# A nanobody against a cupin type-2 domain-containing protein

The target is a cupin type-2 domain-containing protein, possibly just one domain of it: MKTYMETSFGSLEPLLEHEGKLVAELATFHKEGRSHTHDDWEICYVIKGEGIIISGENKHGVKEGSVVLIPPKTGHWMIQSGDKELKILLVYSKNR

The starting nanobody, numbered sequentially rather than by an antibody scheme, is: QVQLVESGGGLVQAGGSLRLSCAVSGRTFSRYAMGWFRQAPGKEREFVAGISGSGSSTYVADSAKGRFTISRDNAKNSVYLQMDSLKPEDTALYYCAAGRLFSGHYELEYVPYEYWGQGTQVTVSS

All structures and outcomes here are computed predictions, and none has been measured.

## Around target Arg34 and Glu25

What is the likely effect of p.Tyr59Gln, p.Glu109Trp and p.Glu114Tyr in the nanobody? A loss in predicted binding, so the starting design remains the incumbent, the best so far. In that design, Tyr59 in CDR2 rests against target Arg34, Glu109 in CDR3 forms a salt bridge with it, and Glu114 has no lasting contact. The variant has no reliable pose, perhaps because tryptophan cannot pair with arginine's charge as glutamate does.

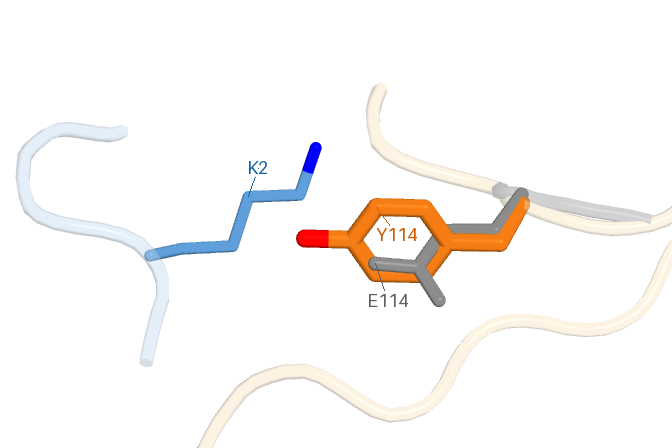
The p.Glu114Tyr change near target Lys2, overlaid on the earlier pose, with the old side chain gray, the new one orange and target residues blue. Dashes in these pictures mark polar contacts in a single prediction; a bond that most other predictions lack is treated as absent in the text.

Is there any binding benefit from p.Phe102Tyr with p.Gly104His? No benefit and no harm are predicted, and the incumbent stays. The binder's ring at 102 keeps target Met1 and trades Lys2 for Met5. Binder His104 retains glycine's backbone hydrogen bond to target Glu25 and adds packing against Leu22, His38 and Tyr92, yet the extra contact brings no clear gain.

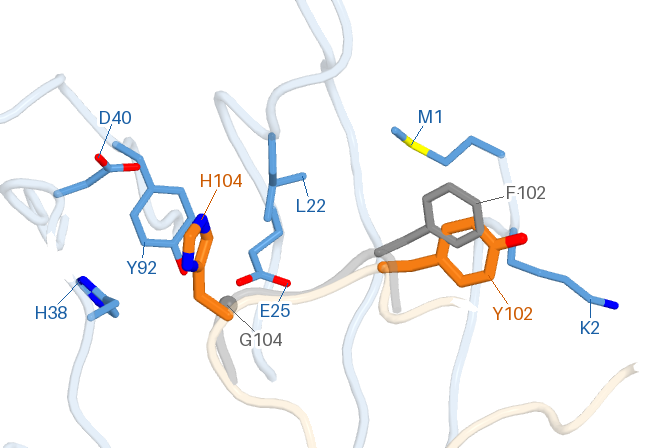
The p.Gly104His and p.Phe102Tyr changes, with target Met1, Leu22, Glu25, His38 and Tyr92.

How should a variant with p.Phe102Asp, p.Glu107Leu and p.Glu109Met rank against the incumbent? Below it in predicted binding, with no dependable placement. Binder Glu107 and Glu109 both form salt bridges with target Arg34, and Glu107 also hydrogen-bonds to Ser8. Leucine and methionine can do neither job, while aspartate removes the ring lying against target Met1 and Lys2. Any of these losses could matter.

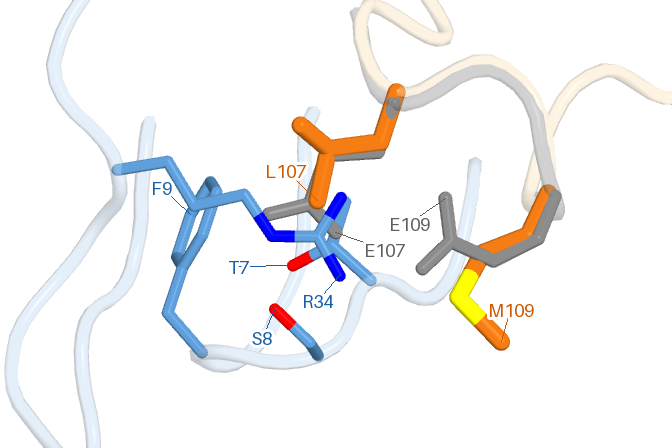
The p.Glu107Leu and p.Glu109Met changes, overlaid on the earlier pose beside target Ser8, Phe9 and Arg34.

What do p.Phe102His, p.Gly104Asn and p.Tyr110Asp mean for binding? Reduced binding is predicted, and the pose becomes uncertain. Binder Tyr110 ordinarily lies along target Glu6, Thr7 and Ser8. Aspartate offers less surface and could repel Glu6, although the more polar residues at 102 and 104 may share the blame.

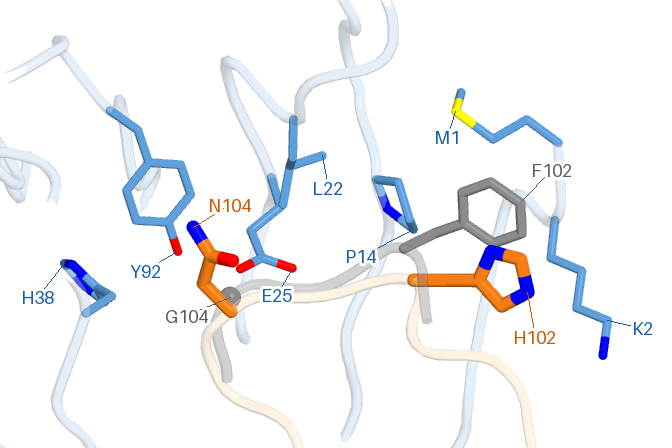
The p.Gly104Asn and p.Phe102His changes, with target Met1, Lys2, Leu22 and Glu25.

What is likely to follow from p.Tyr59Trp, p.Ser103Ala and p.Pro112Leu? Weaker predicted binding, with no convincing complex. Alanine lacks the hydroxyl that links binder Ser103 to target Glu25. The other changes put larger side chains where the binder meets target Arg34 and Met5, so the cause cannot be singled out.

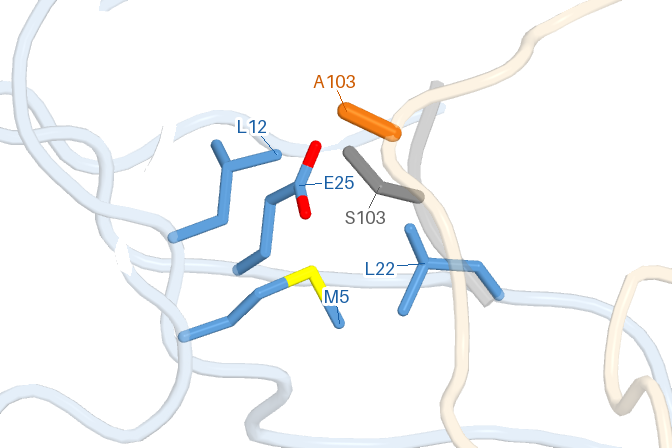
The p.Ser103Ala change, with target Met5, Leu12, Leu22 and Glu25.

Does binding benefit from p.Gly104His with p.Glu109Asp? Yes, a benefit is predicted, and this variant becomes the incumbent. Binder His104 keeps the backbone bond to target Glu25 and packs against Leu22, His38, Asp40 and Tyr92, while the shorter binder Asp109 preserves the salt bridge to Arg34. Histidine plausibly suits this mixed polar and aromatic patch, but it gave no gain alongside p.Phe102Tyr, so credit belongs to the pair.

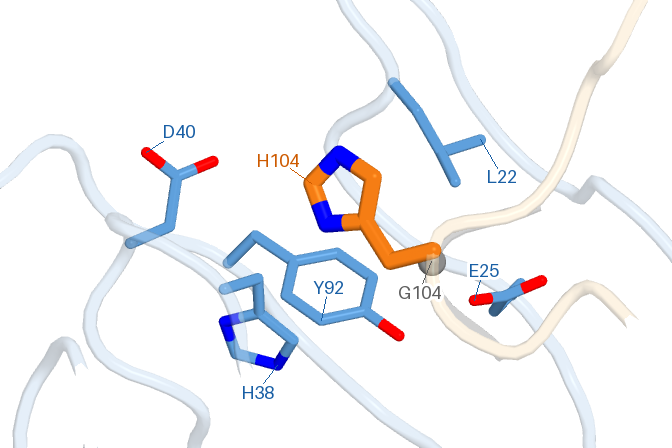
The p.Gly104His change among target Leu22, Glu25, His38, Asp40 and Tyr92.

## The binder's aromatic side chains and their neighbors

Where should a variant with p.Tyr59Leu and p.Tyr110Met rank? Below the new incumbent in predicted binding. Binder Leu59 only grazes target Arg34, and binder Met110 keeps Thr7 but loses Glu6 and Ser8. Flat rings seem to cover these surfaces better than the aliphatic replacements do.

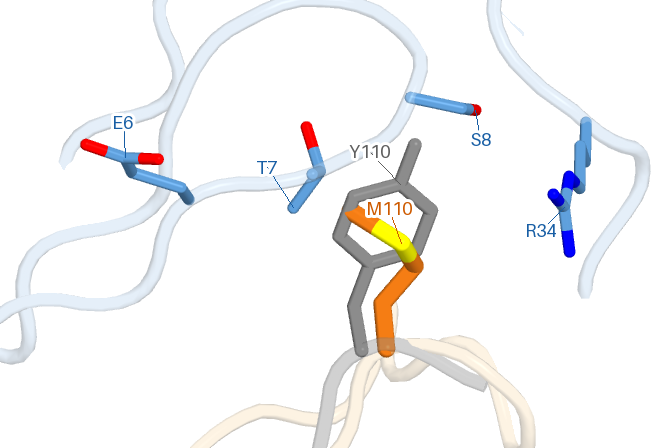
The p.Tyr110Met change, with target Glu6, Thr7, Ser8 and Arg34.

What is the binding consequence of p.Tyr59Phe, p.Phe102Tyr and p.Ser103Glu? Enhanced binding is predicted, in a shifted pose, and all three are carried forward. Where the incumbent's Phe102 merely brushes the target, Tyr102 packs against Pro14, Glu17 and Leu22 and hydrogen-bonds to Glu17. Binder positions 103 and 104 give up their bonds to target Glu25, and binder His105 takes over, leaving target His36 to binder Tyr106.

The new contacts presumably outweigh two apparent costs: binder Phe59 hardly reaches target Arg34, and binder Glu103 sits near the like charge of target Asp40.

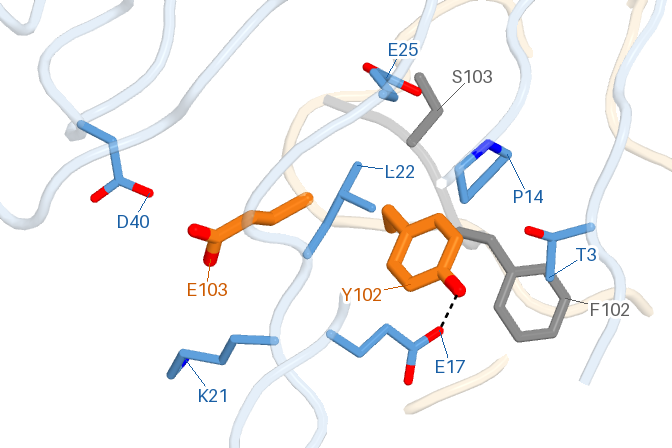
The p.Phe102Tyr and p.Ser103Glu changes, with target Pro14, Glu17, Leu22, Glu25 and Asp40.

What effect is expected from p.His104Met with p.Asp109Trp? A large loss in predicted binding, leaving no credible pose. In the incumbent, His104 now hydrogen-bonds to target Asp40, and Asp109 pairs with target Arg34. Neither replacement can reproduce the polar interaction it removes, which may explain the size of the drop.

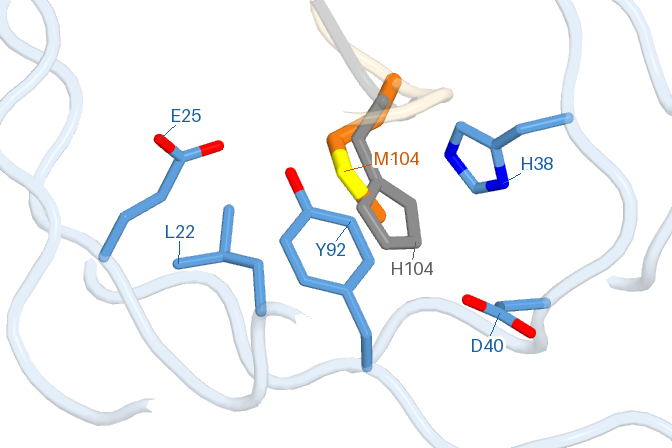
The p.His104Met change, with target His38, Asp40 and Tyr92.

Is anything gained from p.His104Phe, p.His105Lys and p.Tyr106Leu? No, they are predicted to be a severe liability, and the binder cannot be placed with confidence. The original residues hydrogen-bond to target Asp40 and Glu25 and rest against Arg34 and His36. Lysine could in principle pair with Glu25, but here it does not rescue the variant, perhaps because shape matters as well as charge.

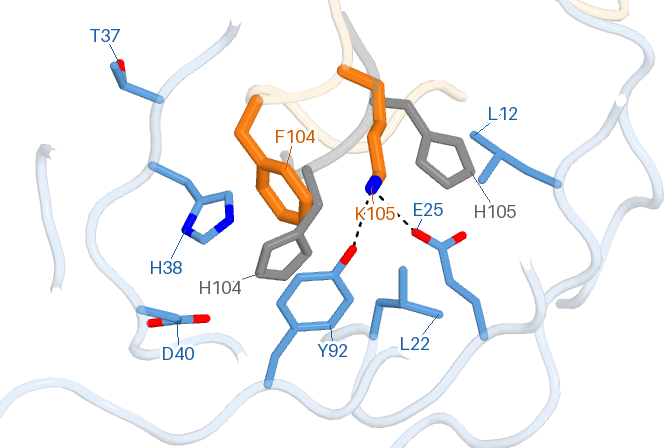
The p.His105Lys and p.His104Phe changes, with target Leu12, Glu25, His38, Asp40 and Tyr92.

How does a variant with p.Asp109Glu and p.Pro112Gly rank? Below the incumbent in predicted binding, although the salt bridge to target Arg34 survives. Binder Gly112 loses proline's contact with target Met5 and only skims Lys2. Binder Tyr106 gains a hydrogen bond to the Arg34 backbone, while Glu107 stops packing against target Ser8. Glycine may loosen the loop, or the longer acid may fit less well.

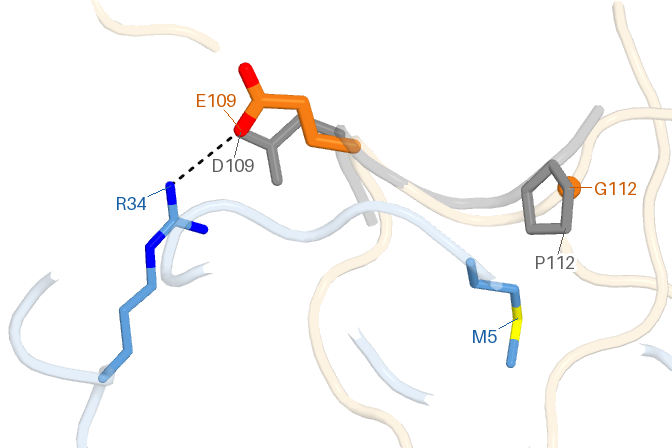
The p.Pro112Gly and p.Asp109Glu changes, with target Met5 and Arg34.

What do p.Glu103Met and p.Tyr106Phe do to binding? They reduce it in the prediction. Binder Met103 removes the charge near target Asp40 and packs against Met5 and Leu12, while binder Phe106 keeps His36 but loses Arg34. Binder Phe59 and Glu107 gain packing, but the hydrogen bonds from binder Tyr102 to target Glu17 and binder His105 to target Glu25 disappear. Relieving a local repulsion apparently does not pay when neighboring bonds are lost.

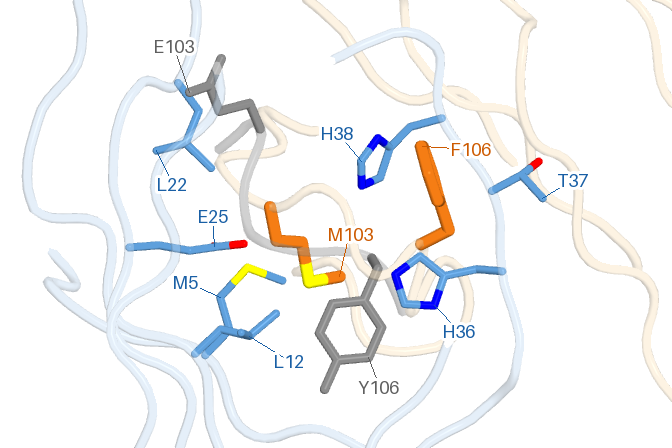
The p.Glu103Met and p.Tyr106Phe changes, with the old binder overlaid on the new pose near target Met5, Leu12, Glu25 and His36.

What is the probable effect of p.Tyr102Phe with p.Asp109Glu? A loss in predicted binding. Binder Phe102 still packs against target Pro14, Glu17 and Leu22 but lacks the hydroxyl that bonds to Glu17. Binder Glu109 keeps its salt bridge, and binder Arg100 and Tyr106 gain bonds to the backbone of target Gly20 and Arg34. The missing hydroxyl is a plausible cause, though Glu109 also appeared in an earlier setback.

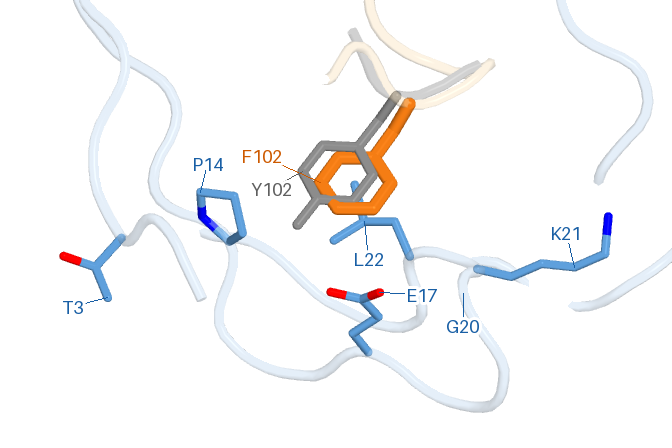
The p.Tyr102Phe change, with target Pro14, Glu17, Gly20 and Leu22.

## The later stretch of CDR3 and the target's loops

Is there a binding benefit from p.Tyr102Asp, p.Asp109Asn and p.Tyr110Arg? None: the predicted harm is large, and no trustworthy pose emerges. The changes swap the ring beside target Glu17 for a like charge, neutralize a partner of target Arg34, and remove the ring along target Glu6 to Ser8. Several supports vanish together, so their shares are unknown.

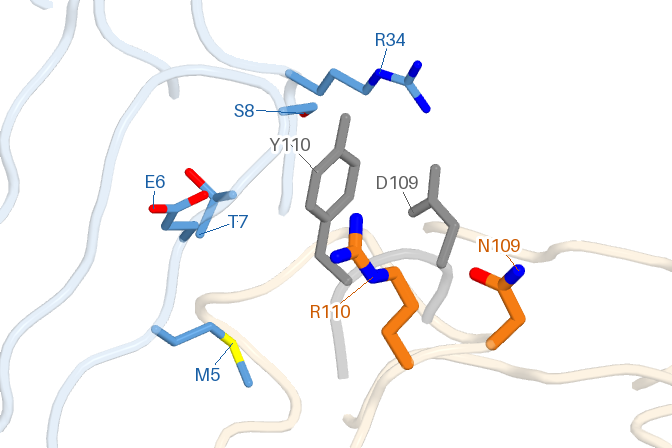
The p.Tyr110Arg and p.Asp109Asn changes, with target Glu6, Thr7, Ser8 and Arg34.

Where should a variant with p.Tyr106Ser and p.Pro112Lys be placed? Above the incumbent in predicted binding, and it takes over. Binder Ser106 loses target Arg34 and scarcely meets His36, while binder Lys112 gives up Met5 and finds no steady partner. Elsewhere, binder Phe59 settles against Arg34, and Glu107 shifts its packing from target Ser8 to Thr7. These contacts do not clearly explain the gain.

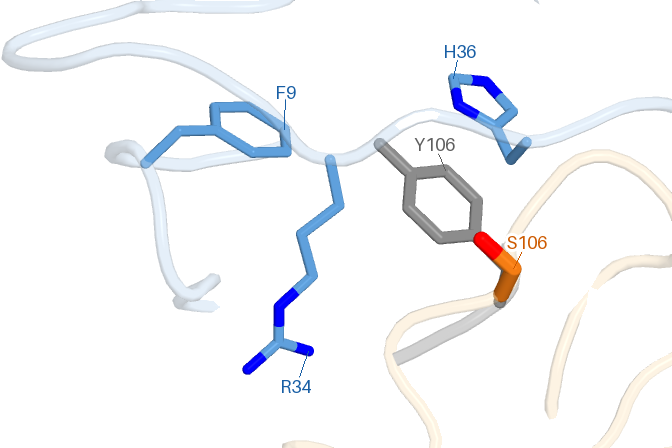
The p.Tyr106Ser change, with target Phe9, Arg34 and His36.

What is the consequence of p.Phe59Ser, p.His104Phe and p.Tyr110Ile for binding? Greatly reduced binding is predicted, with the pose unresolved, so the incumbent holds. The binder loses the rings lying against target Arg34 and Glu6 to Ser8. Phenylalanine keeps a ring at 104 but cannot hydrogen-bond to target Asp40, which may add to the damage.

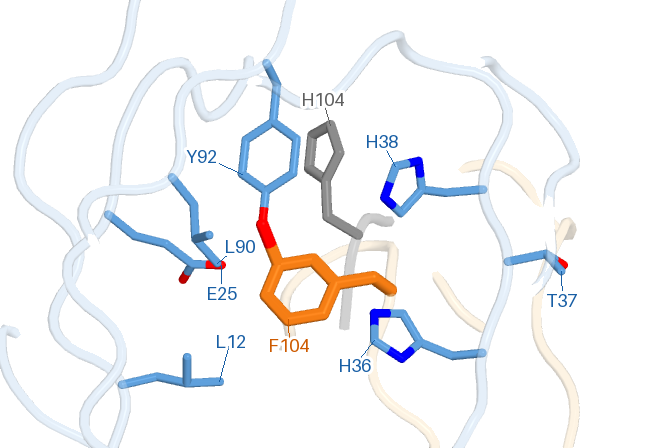
The p.His104Phe change, with target His36, His38, Leu90 and Tyr92.

## The whole interface

The best design overall carries p.Tyr59Phe, p.Phe102Tyr, p.Ser103Glu, p.Gly104His, p.Tyr106Ser, p.Glu109Asp and p.Pro112Lys. Its predicted binding is far better than the starting design's, and its modelled interface is moderately confident.

Its sequence is: QVQLVESGGGLVQAGGSLRLSCAVSGRTFSRYAMGWFRQAPGKEREFVAGISGSGSSTFVADSAKGRFTISRDNAKNSVYLQMDSLKPEDTALYYCAAGRLYEHHSELDYVKYEYWGQGTQVTVSS

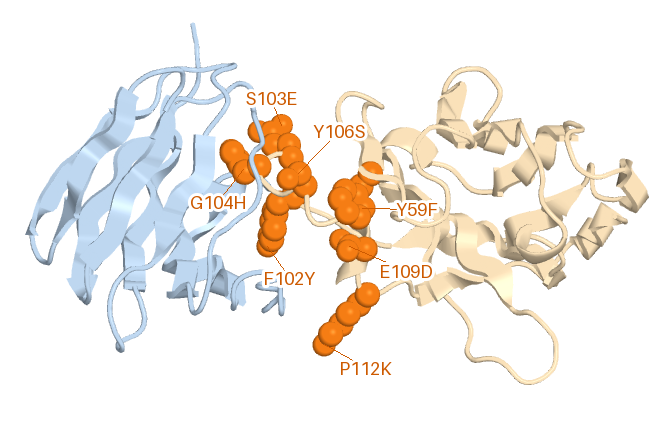
The final complex, with the target pale blue, the binder pale orange and side chains that differ from the start as orange spheres.

What does this target want from a binder? Because changes always came in groups, each preference is an inference. The predictions favor acids at binder 107 and 109 to meet target Arg34, with Glu107 also bonding to Ser8 and aspartate apparently preferred at 109. They favor rings that can hydrogen-bond to the target's acids: Tyr102 to Glu17, His104 to Asp40 and His105 to Glu25. Binder Tyr110 along target Glu6 to Ser8, and phenylalanine or tyrosine at 59 against Arg34, supply further packing.

Binder positions 106 and 112 seem able to give up direct contact, and Glu103 is tolerated despite nearby target Asp40. The predictions argue against uncharged residues at 107 or 109, aspartate at 102, purely hydrophobic side chains at 104, and replacing Tyr110.